Side-chain replacements in a nanobody directed at a Treponema RusA-like endonuclease

The site on this target, a Holliday junction resolvase RusA-like endonuclease from Treponema, posed a mixed chemical problem. Acidic side chains lay among aromatic and aliphatic ones on a largely helical surface, so a binder had to cover nonpolar patches while accommodating the charges beside them. All structures and binding effects described here were predicted by computation, and none was measured.

Target sequence: MNYIFTLRGEVPAKKNNRQTLPNKKTIPSKNYQKWHEMALFSLIFQRKSQKLEKPLNQELHIEITLTHGDFRRRDGDNATSSILDTLMDSNIIEDDTWHFCRKITVENLYKKNEPSCTIRITDYK

Starting nanobody sequence: EVQLVESGGGLVQPGGSLRLSCAASGRRSSRMAMAWFRQAPGQEREFVAGISRYEKDPLYADSVRGRFTNSRDNSKNTLYLQMNSLRAEDTAVYYCAAGFFYFLPSLQNPDLYFYWGQGTLVTVSS

Computed backbone of the complex, before any changes:
């Protein structure tokens, strides 16, 4: 199978600028939460448009193409967990453990002021 | 997978009270947005009350504001609905739902919830 998802904007790292609650637990930043909410709506719409009714539960290859809108320093893999978590939260994949996500490919590109993310999900083999 | 189990439904007279519980279990069951929806016979399912993942203030439907109190015990992954001053119009099957969104306005959108309980019947009758 072959599913393609597209998100606009720069993907924030889930770990950056986390908030500490009064009970000493940490939660994702407000910026991540805002991005995640918009991404969730978009991904749910896109999976329904592609008729993906149940989360994928087979061995997968997940190809992530990140287009950055600026040259700010970022670890090349920081957005990966943001994408995988949001794919689970939108019911596109069942799980992000190695038993399911057998191959994860990340490509980092640049296009001034036009950040985006493309996610391609195919069978692993 | 996340499992939701409701309890606490039953028969009660108008003006009475009930407390519903929804226990969440399974992988990724902590820190979910959780809500109560209800469906009366012949009616569409409607939002009652909910709490987003990290917000502490719940959101209420106008029809239950001031009468119902929604709360969550994060250590037990359990959502509670204290229903006071019950009316005949509150008669419905009450469903617990859970999803992974963050903000209060999203609580009212059933399409964002991927886990649902089987429901618990509340009957308000003389």
């Amino acid at each position: 199978m072959n599913y393609i998802f597209t998100l606009r904007g720069e993907v924030p790292a889930k770990k950056n600028n986390r908030q500490t609650l009064p009970n000493k637990k940490t939660i994702p930043s407000k910026n991540y939460q805002k991005w995640h909410e918009m991404a969730l709506f978009s991904l749910i719409f896109q999976r329904k448009s592609q008729k993906l009714e149940k989360p994928l539960n087979q061995e997968l290859h997940i190809e992530i193409t990140l287009t950055h809108g600026d040259f700010r320093r970022r670890d090349g893999d920081n957005a990966t967990s943001s994408i995988l978590d949001t794919l689970m939260d939108s019911n596109i994949i069942e799980d992000d453990t190695w038993h399911f996500c057998r191959k994860i490919t990340v490509e980092n590109l640049y296009k001034k002021n036009e950040p985006s993310c493309t996610i391609r999900i195919t069978d692993y083999k | 997978e996340v499992q939701l189990v409701e309890s606490g439904g039953g028969l009660v007279q108008p003006g009475g009270s009930l407390r519903l519980s929804c226990a969440a279990s399974g992988r990724r069951s902590s820190r979910m947005a959780m809500a109560w929806f209800r469906q009366a016979p012949g009616q569409e399912r409607e939002f009652v009350a909910g709490i987003s993942r990290y917000e502490k203030d719940p959101l209420y439907a106008d029809s239950v504001r001031g009468r119902f109190t929604n709360s969550r015990d994060n250590s037990k992954n359990t959502l509670y609905l204290q229903m006071n001053s019950l009316r005949a119009e509150d008669t419905a099957v009450y469903y617990c739902a859970a999803g992974f969104f963050y903000f209060l306005p999203s609580l009212q959108n059933p399409d964002l919830y991927f886990y649902w309980g089987q429901g618990t019947l509340v009957t308000v009758s003389s």

Residues were numbered sequentially along each chain, not by an antibody scheme. In the starting model, binder Arg27 and Arg28 in CDR1 formed salt bridges with target Asp95 and Asp89, respectively. From CDR2, Arg53 also paired with target Asp89, and Tyr54 lay against target Ile27 and Pro28. CDR3 stretched across the target's helices. Each mutant was made from, and compared with, the working design, meaning the best design so far.

In silico, affinity declined sharply with the CDR3 replacement Tyr102Lys. The tyrosine had rested against target Tyr32, Gln33 and His36, with its backbone hydrogen-bonded to target Glu37. The mutant could not be placed reliably on the target, so its contacts were unknown, but a flexible, charged chain was plausibly a poor substitute for a broad ring.

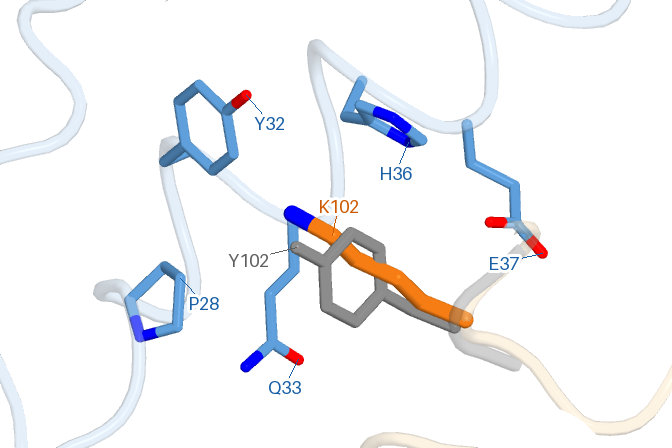
Tyr102Lys laid onto the earlier design's pose near target Tyr32, Gln33, His36 and Glu37, with the old side chain gray, the new one orange and target residues blue. Dashes in these pictures mark polar contacts in a single prediction; a bond that most other predictions lack is treated as absent in the text.

The Tyr102Arg replacement seemed to hurt predicted binding badly. Arginine has a flat end group that can stack against rings, yet this mutant also had no dependable binding geometry. That group apparently could not stand in for the tyrosine beside target Tyr32 and His36.

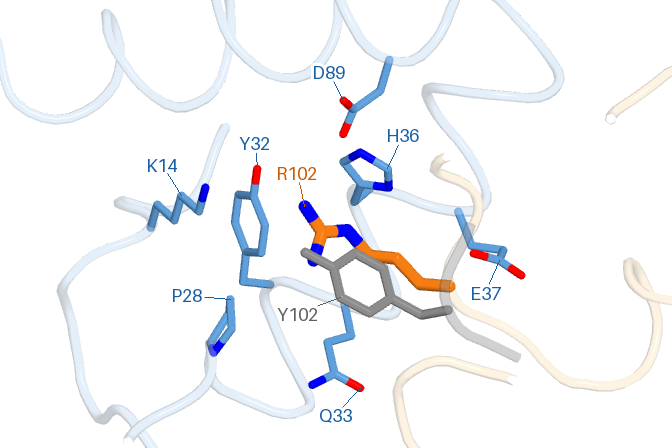
Tyr102Arg laid onto the earlier design's pose, with target Tyr32, Gln33, His36, Glu37 and Asp89.

Together, Tyr102His, Phe103Tyr and Phe114Gln in CDR3 likely disfavored complex formation by a wide margin. His102 kept contact with target Gln33 and His36 but lost Tyr32, while Tyr103 kept target Lys34 and Glu37 but lost Gln33. Neither retained its backbone hydrogen bond to Glu37. Phe114 had covered target Ile44, Ser90 and Asn91, whereas glutamine touched Ile44 and hydrogen-bonded to the Asp89 backbone. Binder Arg27 gained a salt bridge to target Glu94. The new polar contacts apparently did not repay the lost packing, although no single replacement could be blamed.

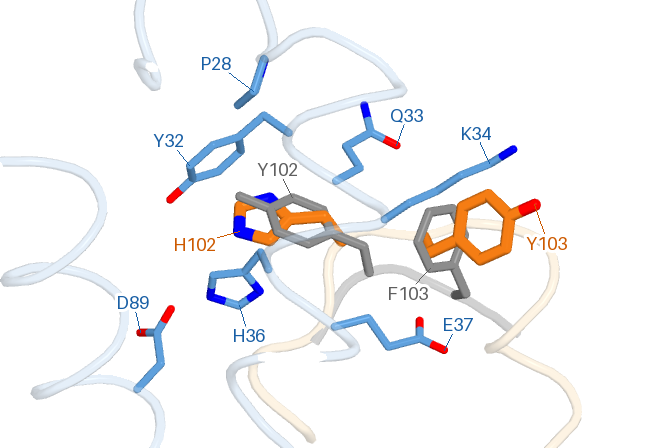
Tyr102His and Phe103Tyr beside target Tyr32, Gln33, Lys34, His36 and Glu37.

Combining Phe100Glu, Phe101Asp and Tyr102Lys was predicted to make the binder far less potent at binding. Binder Phe100 had lain against target Asp89, and Phe101 had grazed target Glu37 and Leu40. No trustworthy complex emerged. The new carboxylates may have been repelled by the target's acids, but Tyr102Lys had been very damaging by itself, so their share was unknown.

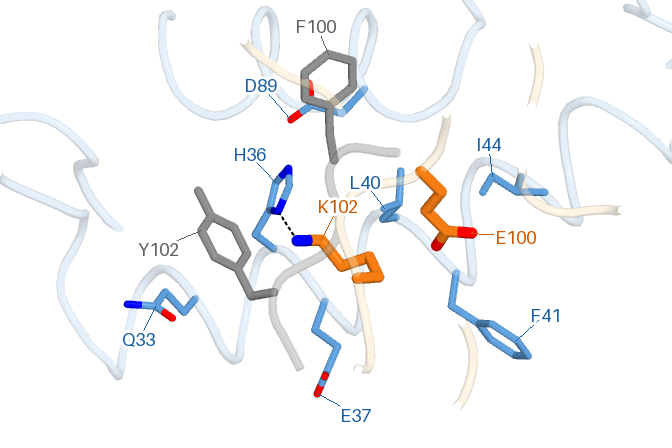
Tyr102Lys and Phe100Glu with target Gln33, His36, Glu37 and Asp89.

Tyr102Met rendered the modelled binder less sticky toward the target, though the loss was smaller than with lysine or arginine. Methionine still reached target Tyr32, Gln33 and His36, but the backbone hydrogen bonds from binder positions 102 and 103 to target Glu37 disappeared. New contacts from binder Arg27 and Arg28 did not compensate. An uncharged chain seemingly filled the space better than a charged one, without matching the ring.

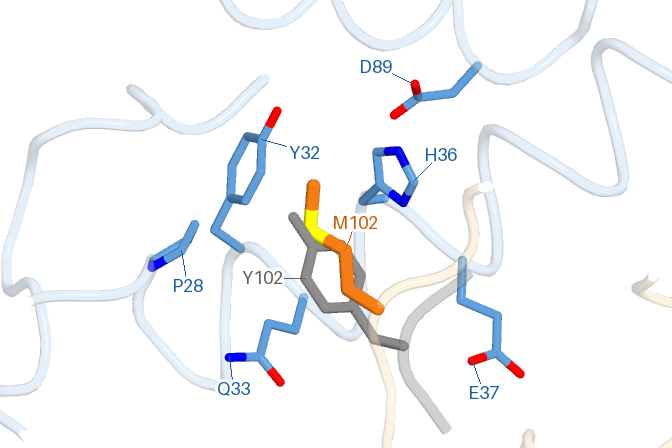
Tyr102Met next to target Tyr32, Gln33, His36 and Glu37.

Modelled in complex with the target, the Asn109Ser mutant was seemingly no different as a binder. Both side chains only brushed target Phe41, which suggested that this CDR3 position lay at the margin of the interface. The replacement was not kept.

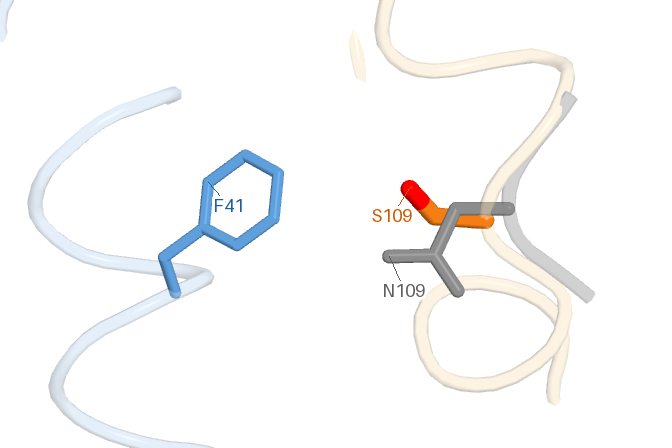
Asn109Ser near target Phe41.

With Tyr54Pro, Tyr102Asp and Phe103Trp together, computed affinity fell steeply, and the mutant's position on the target was uncertain. Proline removed the ring that had met target Ile27 and Pro28, aspartate brought negative charge near target Glu37, and tryptophan added bulk beside target Gln33 and Lys34. Any of these could have contributed.

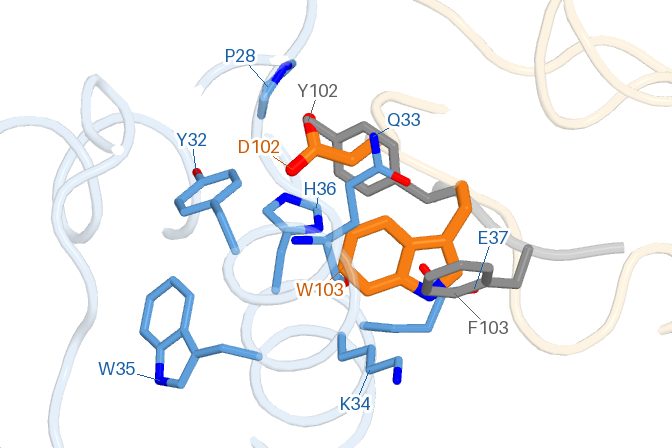
Tyr102Asp and Phe103Trp laid onto the earlier design's pose, with target Tyr32, Gln33, Lys34, His36 and Glu37.

The CDR2 replacement Arg53His appeared to do great harm to predicted binding. The salt bridge to target Asp89 vanished, and histidine made no lasting target contact, probably because it is shorter and mostly uncharged. The surrounding interface shifted too. Binder Tyr54 exchanged target Pro28 for Leu21, Tyr102 lost its hydrogen bond to target Glu37, and Phe103 drew away from target Gln33.

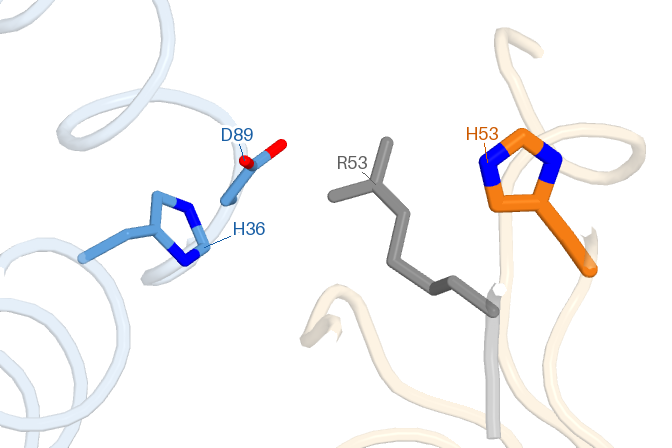
Arg53His with target His36 and Asp89.

Tyr54Phe likely left complex formation essentially unaffected. The phenyl ring stayed against target Ile27, although contact with target Pro28 lapsed. The hydroxyl therefore seemed dispensable, but removing it brought no advantage, and the working design kept tyrosine.

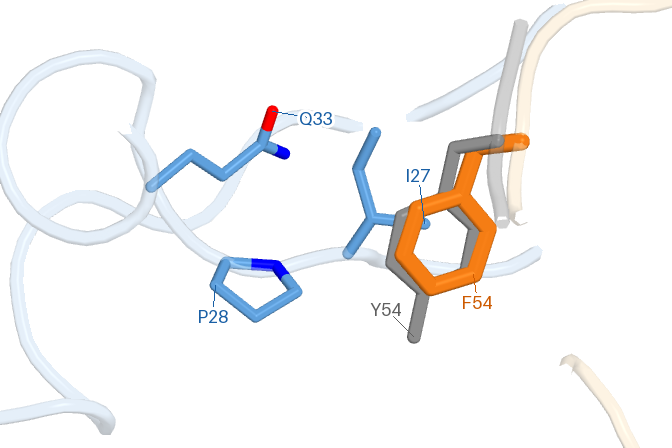
Tyr54Phe beside target Ile27, Pro28 and Gln33.

The combination of Arg28Pro, Tyr102Arg and Leu112Val was predicted to leave the binder much less potent, and it gave no credible bound arrangement. Binder Arg28 had touched target Met88 and paired with Asp89, a pairing that proline cannot make, while Leu112 had rested on target Phe41. Because Tyr102Arg alone had been so costly, the result said little about the other replacements.

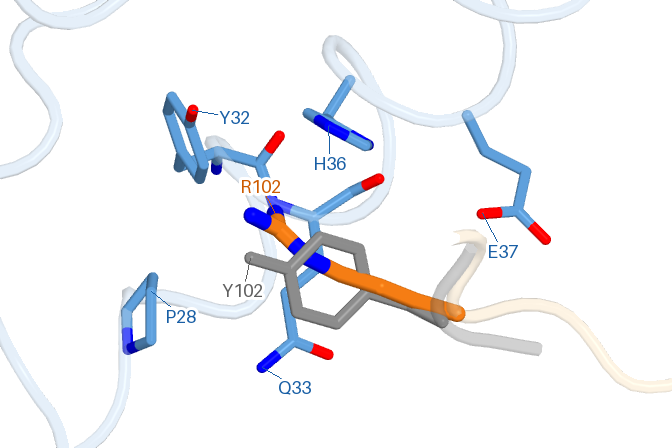
Tyr102Arg laid onto the earlier design's pose, with target Pro28, Tyr32, Gln33, His36 and Glu37.

On its own, Leu112Val in CDR3 made the modelled binder less sticky. Valine still touched target Phe41, so the contacts did not explain the decline. Its shorter side chain may have covered the aromatic ring less fully.

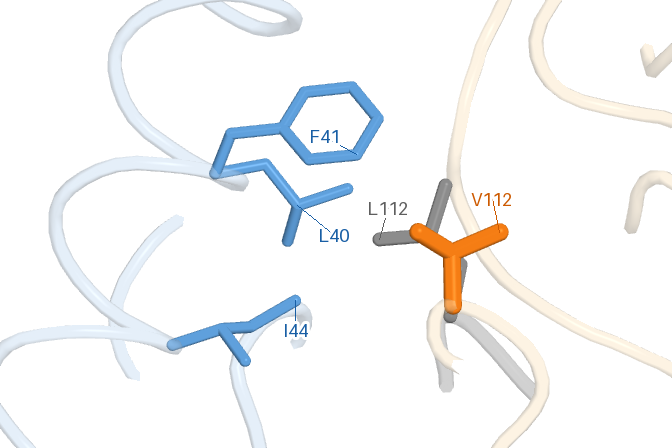
Leu112Val with target Leu40, Phe41 and Ile44.

The Phe103Tyr mutant, modelled with the target, was seemingly a far weaker binder. Phenylalanine had spanned target Gln33, Lys34 and Glu37, whereas tyrosine met only Glu37. The backbone hydrogen bonds from binder positions 102 and 103 to that glutamate were lost, as were the contacts of binder Arg28 with target Met88 and binder Tyr54 with target Pro28. The added hydroxyl may have been too bulky or polar for this spot, unsettling the whole fit.

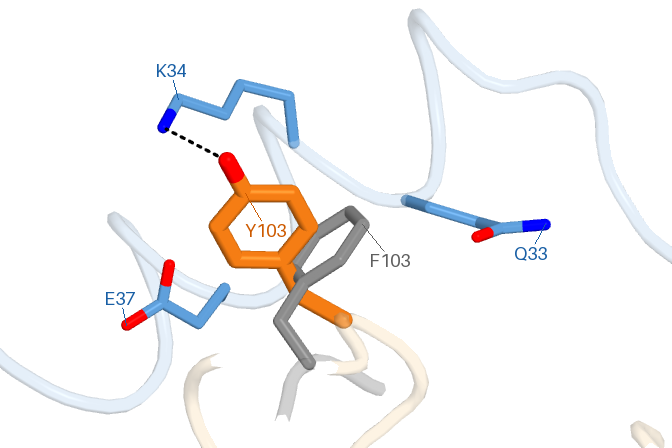
Phe103Tyr next to target Gln33, Lys34 and Glu37.

In silico, affinity improved with Pro58Thr, Phe103Leu and Asp111Glu together, and this mutant became the working design. Leu103 gave up target Gln33 and Lys34 but kept its packing and backbone hydrogen bond with Glu37, and binder Tyr102 gained contact with target Pro28. Position 58 in CDR2 had no persistent target contact before or after. At position 111 in CDR3, aspartate had skimmed target Ile44 and Lys48, and glutamate skimmed only Ile44. A compact nonpolar residue at 103 may have let the loop settle better, but the gain could not be assigned to any one replacement.

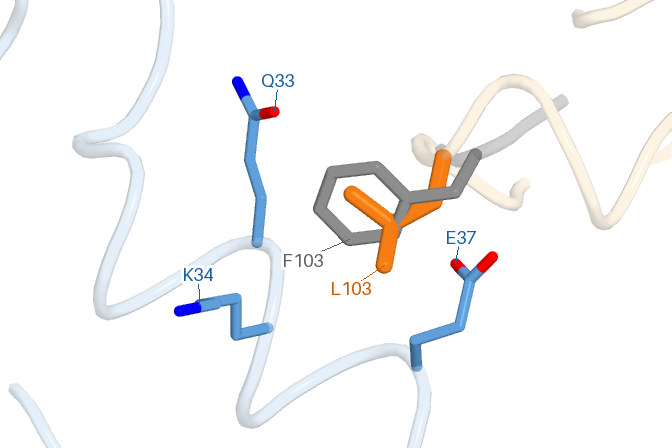
Phe103Leu next to target Gln33, Lys34 and Glu37.

In this new background, Tyr102Arg again seemed to hurt predicted binding severely. This time the contacts could be read. Arginine touched target Gln33 and His36, hydrogen-bonded to His36, kept the backbone bond to Glu37 and formed a salt bridge with Asp89. However, it lost target Pro28 and Tyr32. The added polar bonds apparently could not make up for the ring's packing and the cost of partly burying a charge.

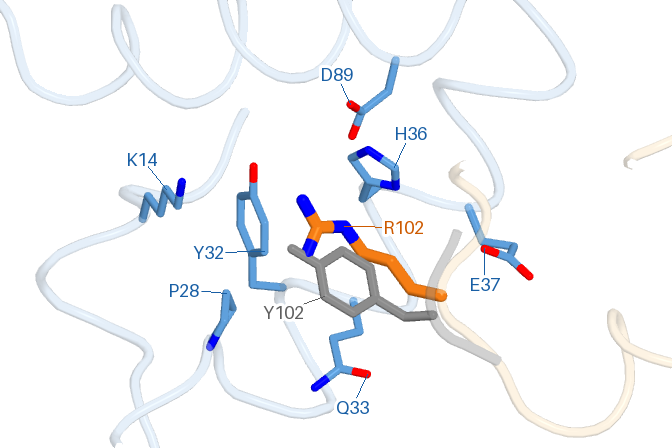
Tyr102Arg with target Pro28, Tyr32, Gln33, His36, Glu37 and Asp89.

Phe114Leu likely favored complex formation and was carried forward. Leucine covered target Ile44, Ser90 and Asn91, as phenylalanine had, and neighboring binder Tyr115 gained a hydrogen bond to Asn91. The smaller nonpolar side chain may have allowed a closer fit at this end of CDR3. The backbone hydrogen bonds from binder Tyr102 and Leu103 to target Glu37 were lost, so they did not appear essential.

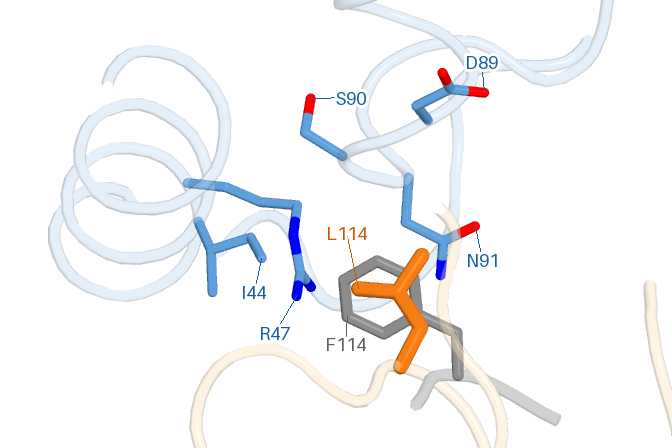
Phe114Leu among target Ile44, Ser90 and Asn91.

The best design overall thus carried Pro58Thr, Phe103Leu, Asp111Glu and Phe114Leu. It was predicted to bind better than the starting nanobody, and its interface was modelled with confidence.

Final sequence: EVQLVESGGGLVQPGGSLRLSCAASGRRSSRMAMAWFRQAPGQEREFVAGISRYEKDTLYADSVRGRFTNSRDNSKNTLYLQMNSLRAEDTAVYYCAAGFFYLLPSLQNPELYLYWGQGTLVTVSS

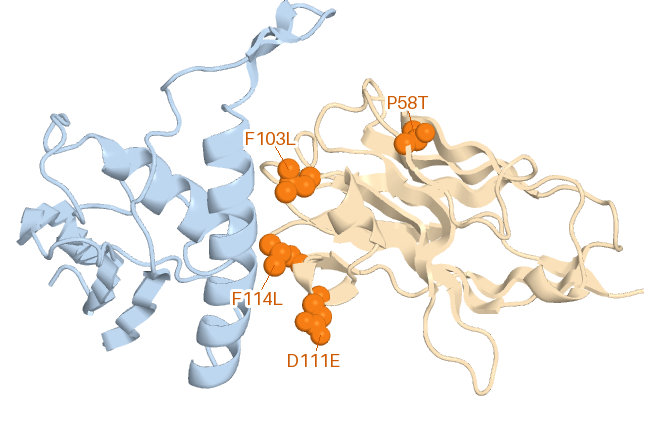
The whole final complex, with the target pale blue, the binder pale orange and the side chains that differ from the start shown as orange spheres.

The predictions favored a binder that combined nonpolar packing from CDR3 with positive charge from CDR1 and CDR2. They supported tyrosine at binder position 102, against target Pro28, Tyr32, Gln33 and His36, and arginine at 53, paired with target Asp89. Leucine was preferred to valine at 112, on target Phe41, and to phenylalanine at 114, by target Ile44, Ser90 and Asn91. At 103, beside target Glu37, phenylalanine or leucine was suitable, though leucine was introduced only alongside other replacements. Position 54 accepted either tyrosine or phenylalanine against target Ile27. Binder Arg27, Arg28, Phe100 and Ser106 also contacted the target in the final model but were never varied alone. The predictions argued against charged side chains at 102, tyrosine at 103, histidine at 53, and trading close nonpolar packing for extra hydrogen bonds or salt bridges.